# Design review: a nanobody against a Mycobacteriaceae secretion protein

Target, a secretion protein from Mycobacteriaceae: MLSEINATRAASGCGPVAPNPQLTASAARHANDMLRSGVQAHTGSDGSSVVQRVTDAGYTSFEDLGEIVFWANGPGGSPAAAVNWWMNSPGHRAVITDCGMTDAGFSAVRSGSMLTVAGDFAKR

Starting nanobody: EVQLVESGGGLVKPGGSLRLSCAASGFTVSTNLMAWFRQAPGKEREFVSAITTGGTTNYARSVKGRFTISRDNAKNSLYLQMNSLRAEDTAVYYCAADRRNDLDGLRISFYYWGQGTLVTVSS

This is the structural model for those sequences.
């Protein structure tokens, strides 16, 4: 996932984002929440925002945050499909290609035919 | 022109309370994501609390249950009520505002910042 995102960023003239375990934990919390609850949104089923999830994970020194989400049921769901879909979504593309972002974390989780993906980006 | 002006900092004993204010001009507080950050000497600036346009509040774990963020739309102002203050809360506190909202991807950019107000918690 990270390598695909950084390839996409390089194609847009941006430097890479560094993997961050706190942003990965934040992403994992939200991807699992979307998988369990069936609610595909930036707001968690517990009412949490991306700001709350990122800071709950201990990542507190940032100027910018971004989040991207993806949900698919069936054989068309994959990390590569998520990247392709995001690049065709102007809001998601804007997060990925924000050259100011320095750190990111991703989680792709599956149960049966259902895939959910979350990615959290930050400028430290 | 956008301006954020903090006030209400001062010296307080541990266990005490302070209320910080942030007066905004050049934009509307109720239509922007608003936040408080703080920076202790020799440390990185860190998130304290935020309030969304819809009124949802967020808190850093270190302040949850002790601090309350709020806003007054008529006065175009943001507030931070700080209770049960500890020495660790000593910092310069900054008011900040997000510049953008995206409909199909979430981006938050705290572009606008105030000058800061000093809070000192000491015996």
């Amino acid at each position: 996932m990270l390598s695909e995102i950084n390839a996409t960023r390089a194609a847009s003239g941006c430097g890479p984002v560094a993997p961050n375990p706190q942003l990965t934990a934040s992403a994992a919390r939200h991807a699992n929440d979307m998988l369990r609850s069936g609610v595909q949104a930036h707001t968690g089923s517990d009412g949490s925002s991306v700001v709350q999830r990122v800071t709950d994970a201990g990542y507190t020194s940032f100027e910018d945050l971004g989040e991207i989400v993806f949900w698919a049921n069936g054989p068309g769901g994959s990390p590569a499909a998520a990247v392709n879909w995001w690049m065709n979504s102007p809001g998601h593309r804007a997060v990925i290609t924000d050259c100011g972002m320095t750190d990111a974390g991703f989680s792709a989780v599956r149960s049966g035919s259902m895939l959910t993906v979350a990615g959290d980006f930050a400028k430290r | 022109e956008v301006q954020l002006v903090e006030s209400g900092g001062g010296l307080v004993k541990p266990g005490g309370s302070l209320r910080l204010s942030c007066a905004a001009s050049g934009f509307t507080v109720s239509t922007n994501l608003m936040a408080w950050f703080r920076q202790a000497p020799g440390k990185e600036r860190e998130f304290v609390s935020a309030i969304t346009t819809g009124g949802t509040t967020n808190y850093a774990r270190s302040v949850k249950g002790r601090f309350t963020i709020s806003r007054d739309n008529a006065k175009n102002s943001l507030y931070l009520q700080m209770n049960s203050l500890r020495a660790e809360d000593t910092a310069v506190y900054y008011c900040a505002a997000d510049r953008r909202n995206d409909l199909d991807g979430l981006r938050i950019s705290f572009y606008y910042w105030g000058q800061g107000t000093l809070v000192t918690v000491s015996s």

The site centers on the target strand from E63 to E67. The nanobody's CDR3 runs alongside it, with binder L106, I108 and F110 forming backbone hydrogen bonds to target E67, L65 and E63, respectively. Binder R107 rests on target helix residues A94 and V95. From the framework, binder F37 and F47 meet target F62, while binder E44 and R45 form salt bridges with target R124 and E63.

Residues are numbered sequentially along each chain, not by an antibody scheme. All structures and binding changes here come from a computer model's assessment of predicted interfaces, not from measurement. Each step is compared with the template, the best design so far.

## CDR3 along the target strand

Step 1 combines D104->P and I108->S. Binder D104 hydrogen-bonds to the backbone of target G91, and I108 pairs its backbone with target L65. Predicted affinity falls sharply, and the variant has no reliable placement. Proline may constrain the loop, and serine removes nonpolar bulk, but their effects cannot be separated.

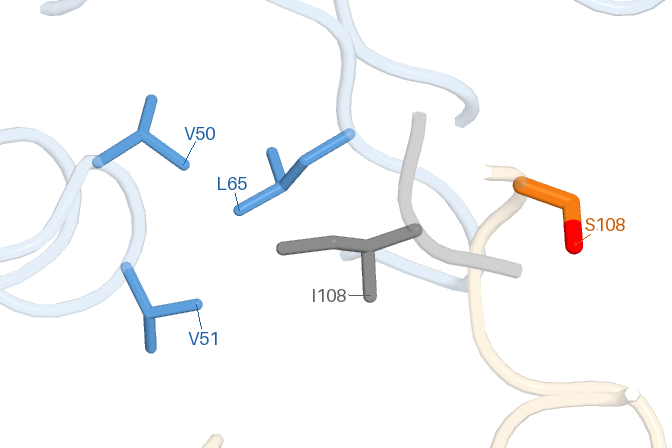
I108->S laid onto the template's pose, with the old side chain gray, the new one orange and target V50, V51 and L65 blue. Throughout, dashed lines are the polar contacts of just the one model drawn; the text goes by what most predictions agree on, which may be fewer bonds.

Step 2 makes D104->E and S109->K, where the old side chains hydrogen-bond to target G91 and D64, respectively. Predicted affinity rises, and this becomes the template. Binder E104 keeps the bond to target G91 and also lies against it, while K109 forms salt bridges with target D64 and D98. Longer reach or charge pairing may outweigh the loss of binder R45's hydrogen bond to target S61 and binder F110's contact with target F62.

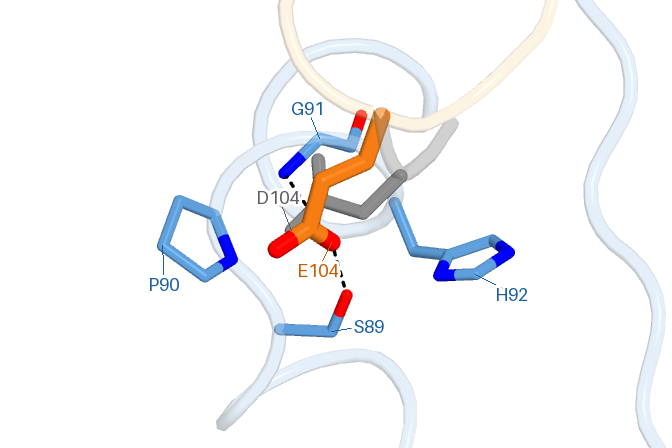
D104->E beside target S89, P90, G91 and H92.

Step 3 is the single replacement F110->Y. Binder F110 lies against target E63 and bonds through its backbone to target E63 and D64. The change is predicted to destabilize the complex greatly, and no dependable pose emerges. Tyrosine adds only a hydroxyl, so this position may lack the room or a partner for that polar group.

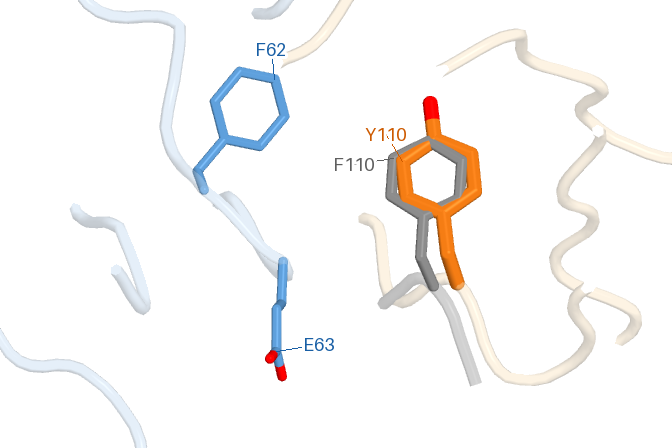
F110->Y near target F62 and E63.

Step 4 pairs R107->I with F110->H. Binder R107 touches target A94 and V95 and forms a salt bridge with target D98, while F110 sits on target E63. Predicted affinity is far lower. The new contacts are uncertain, though losing the salt bridge or making the ring more polar could each be costly.

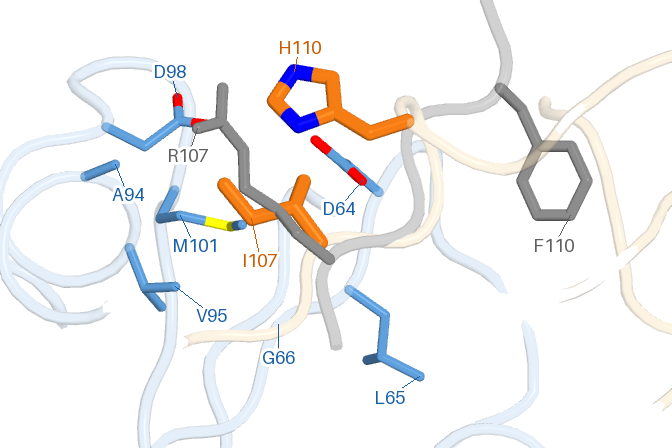
R107->I and F110->H, with target residues including D64, A94, V95 and D98.

Step 5 introduces Y59->R in CDR2 together with F110->S. Binder Y59 only grazes target T55, whereas F110 lies along the target strand. The pair is predicted to diminish binding severely and yields no trustworthy pose. Loss of the phenyl ring is a plausible cause, given step 3, but the new arginine may contribute.

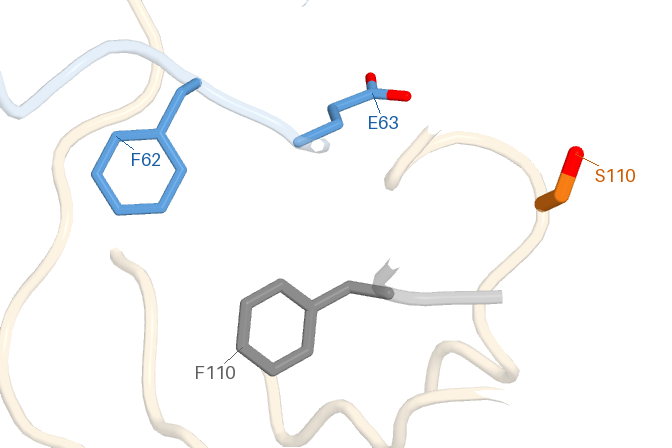
F110->S laid onto the template's pose, beside target F62 and E63.

## CDR3 and the neighboring helices

Step 6 makes R99->K at a binder position with no persistent target contact. Predicted affinity is essentially unchanged, and the step 2 template stays. The lysine makes no lasting contact either. Elsewhere, binder L106 trades target V50 for G91, and binder N58 leaves target V51. Keeping the positive charge away from the interface probably disturbs little.

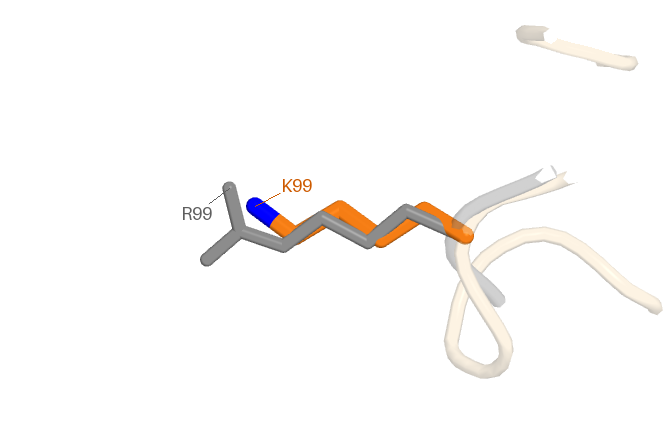
R99->K, with no target residue close enough to draw.

Step 7 joins R107->I with I108->T. The old arginine contacts target A94, V95 and D98, and the old isoleucine pairs with the backbone of target L65. Predicted affinity falls steeply, leaving the binding geometry unresolved. Isoleucine cannot reproduce arginine's reach or charge, and threonine would put a hydroxyl near target V50 and V51, so either could be responsible.

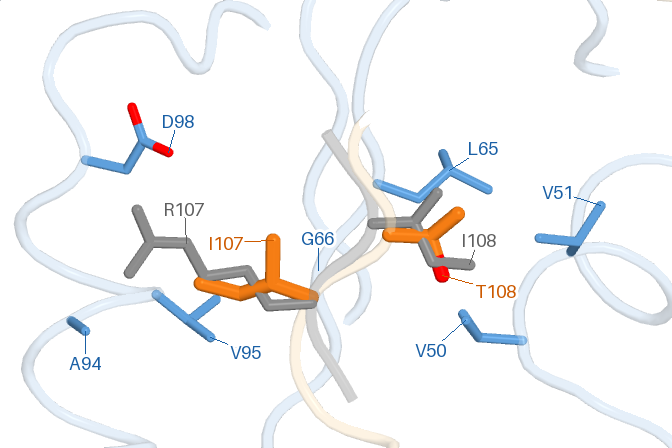
R107->I and I108->T, with target residues including V50, V51, V95 and D98.

Step 8 tries G105->N and I108->L. Binder G105 brushes target H42 and G91, while I108 holds its backbone pairing with target L65. Predicted affinity is lower. Binder L108 keeps that pairing and contacts target V51 and L65, but N105 finds no stable partner, and binder L106 shifts from target V50 to G91. The loop may need glycine's flexibility, or the strand may prefer a beta-branched residue, one that forks close to the backbone.

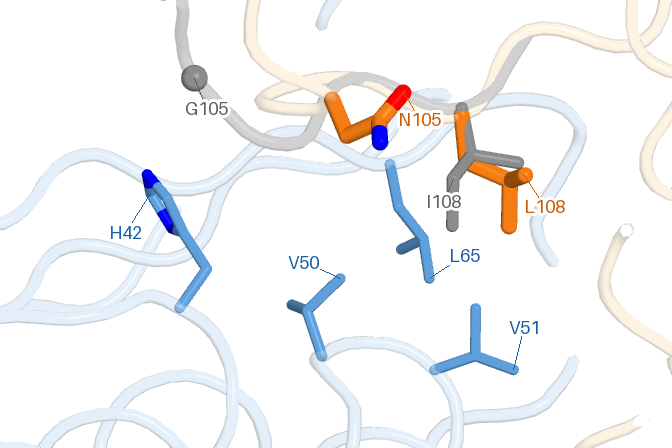
G105->N and I108->L near target H42, V50, V51 and L65.

Step 9 brings in E104->W and I108->Y, replacing residues that hydrogen-bond to target G91 and L65, respectively. Together they are predicted to diminish binding. Binder W104 loses the bond to target G91 and only skims target H42. Binder Y108 retains the backbone pairing and covers target V50 and V51, while binder L106 again moves from target V50 to G91. The lost bond or the added bulk may be the cost; extra contact at position 108 evidently guarantees no gain.

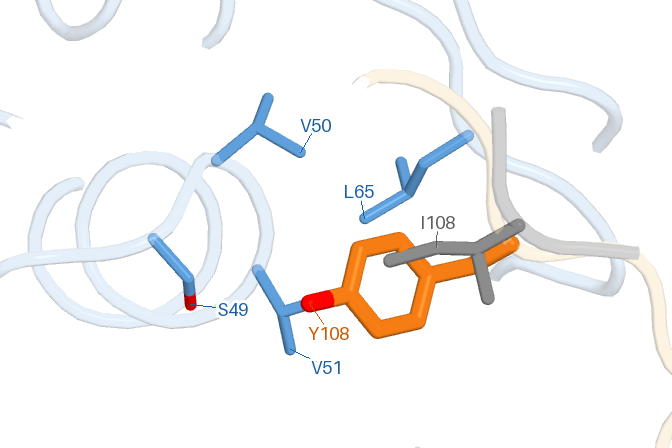
I108->Y beside target S49, V50, V51 and L65.

Step 10 combines L106->I and F110->S. Binder L106 nestles against target H42 and V50 and pairs with target E67, while F110 pairs with target E63 at the strand's other end. Predicted affinity falls a long way, with no reliable structure to inspect. Altering both ends may loosen the strand pairing, although the serine, also present in step 5, might suffice alone.

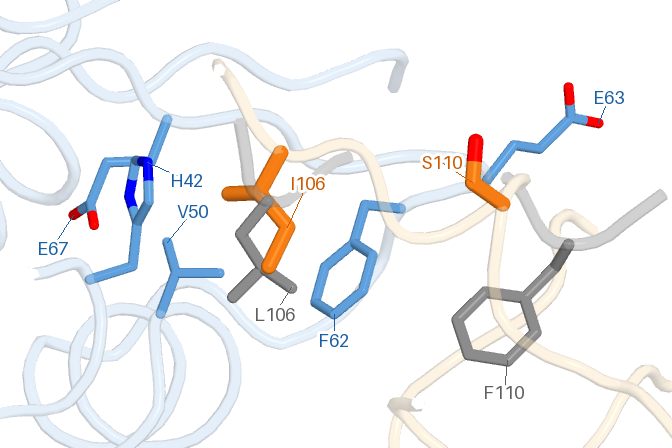
L106->I and F110->S with target H42, V50, F62, E63 and E67.

## Charged positions and the interface rim

Step 11 makes E104->R and K109->S. Binder E104 bonds to target G91, and K109 forms salt bridges with target D64 and D98. The pair is predicted to boost binding and becomes the template. Binder R104 merely brushes target H42, and S109 hydrogen-bonds to target D64. Binder R45 regains its bond to target S61, and binder F110 again meets target F62, while L106 and N58 shift as in step 6.

The restored contacts may matter more than the salt bridges. This design differs from the start only at position 104, so the predictions prefer arginine to aspartate there, and the gain in step 2 need not have come from lysine.

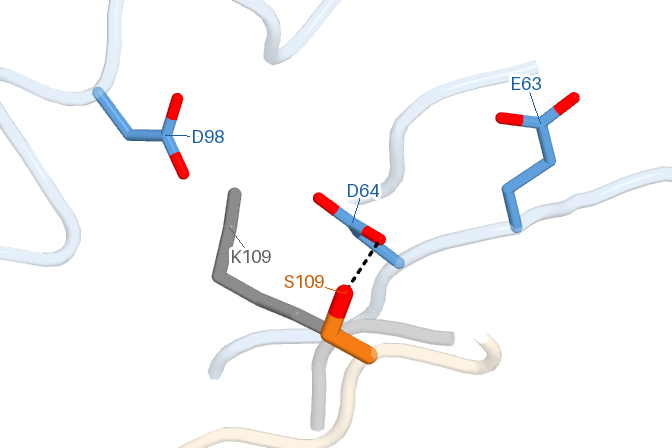
K109->S near target E63, D64 and D98.

Step 12 pairs T31->S in CDR1 with R99->K, and neither old residue touches the target consistently. Predicted affinity is much lower. The new residues also lack lasting contacts, so the interface does not explain the result. The neutral step 6 casts suspicion on T31->S, perhaps through loop shape, but that comparison involves a different template.

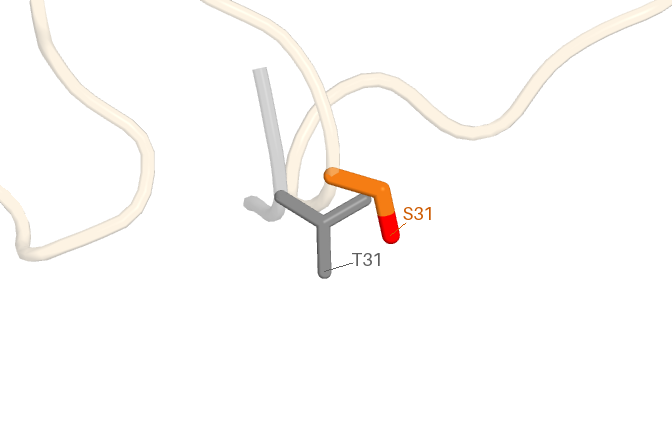
T31->S, with no target residue near enough to show.

Step 13 introduces R100->Y and R104->E. These binder arginines lightly touch target D98 and H42, respectively. Predicted affinity is higher, and both replacements pass into the template. Binder Y100 has no persistent target contact, E104 only grazes target H42, and binder L106 gains contact with target H92. A better-seated loop or the reduced positive charge could be responsible, but neither replacement can be credited alone.

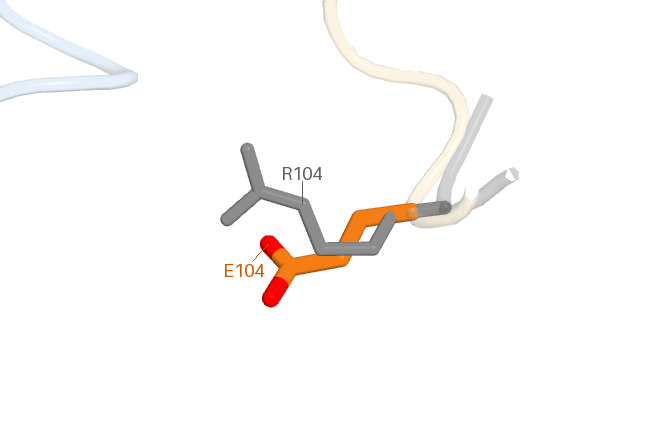
R104->E, with no target residue within drawing range.

## Side chains of the paired strand

Step 14 makes I108->V alone. In this template, binder I108 touches target V51 and pairs with the backbone of target L65. The replacement is predicted to stabilize the complex and is carried forward. Valine keeps both interactions, while binder N58 gains a hydrogen bond to target T55 and binder R107 loses contact with target A94. Valine is smaller but still nonpolar and beta-branched, which may let the strands settle together more comfortably.

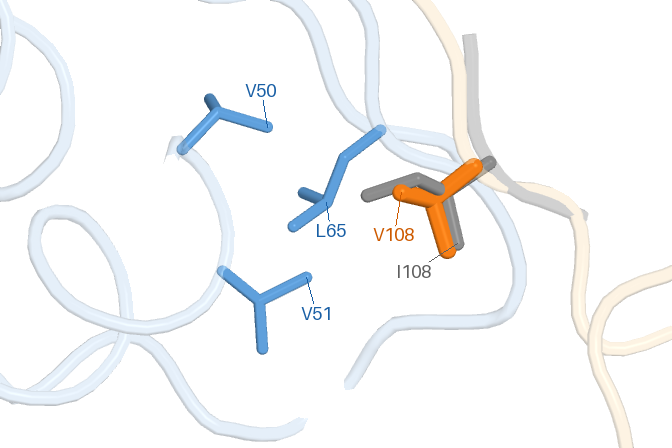
I108->V beside target V50, V51 and L65.

Step 15 combines R107->I and F110->V. Binder R107 rests on target V95, while F110 contacts target F62 and pairs with target E63. Predicted affinity falls drastically, and the variant cannot be placed with confidence. Both new residues suit strands in general, so the loss more likely reflects the missing arginine side chain, the missing ring, or both.

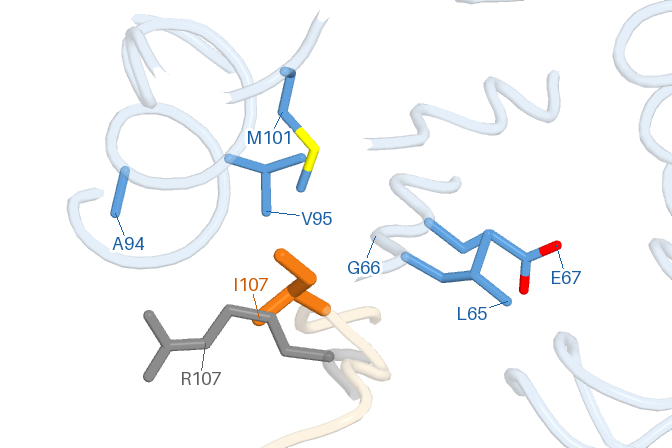
R107->I, with target residues including E67, A94, V95 and M101.

## The interface as a whole

The best design is the step 14 template, which carries R100->Y, D104->E and I108->V relative to the start. Its predicted affinity is far higher than the starting nanobody's, and its interface is modelled with confidence.

Best design: EVQLVESGGGLVKPGGSLRLSCAASGFTVSTNLMAWFRQAPGKEREFVSAITTGGTTNYARSVKGRFTISRDNAKNSLYLQMNSLRAEDTAVYYCAADRYNDLEGLRVSFYYWGQGTLVTVSS

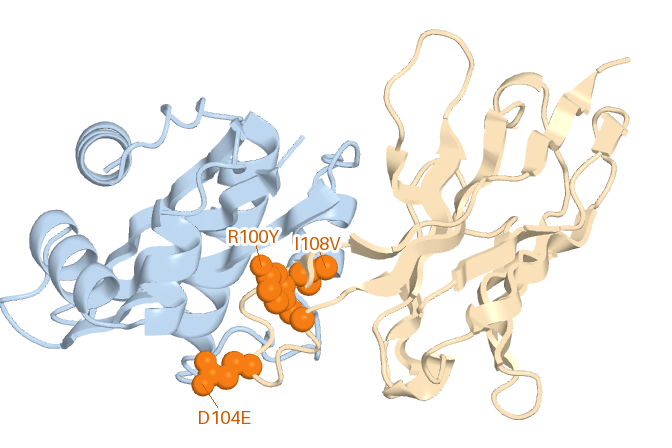
The whole complex, with the target pale blue, the binder pale orange and side chains that differ from the start as orange spheres.

The predictions favor a CDR3 whose backbone pairs with target E67, L65 and E63 through binder positions 106, 108 and 110. Leucine at 106 reaches target H42, G91, H92 and V95. Position 108 does best with a small, nonpolar valine against target V51, and position 110 with phenylalanine against target F62. Between them, arginine at 107 lies on target V95, and serine at 109 suffices for target D64. Position 104 accommodates a long side chain of either charge.

The framework supplies aromatic packing from binder F37 and F47 around target F62, plus salt bridges from binder E44 and R45 to target R124 and E63, although no step tests these positions.

The clearest thing to avoid is replacing binder F110, even with tyrosine. Isoleucine at 107, polar or bulky residues at 108, and serine at 31 also accompany lower predicted affinity, though only ever alongside another replacement.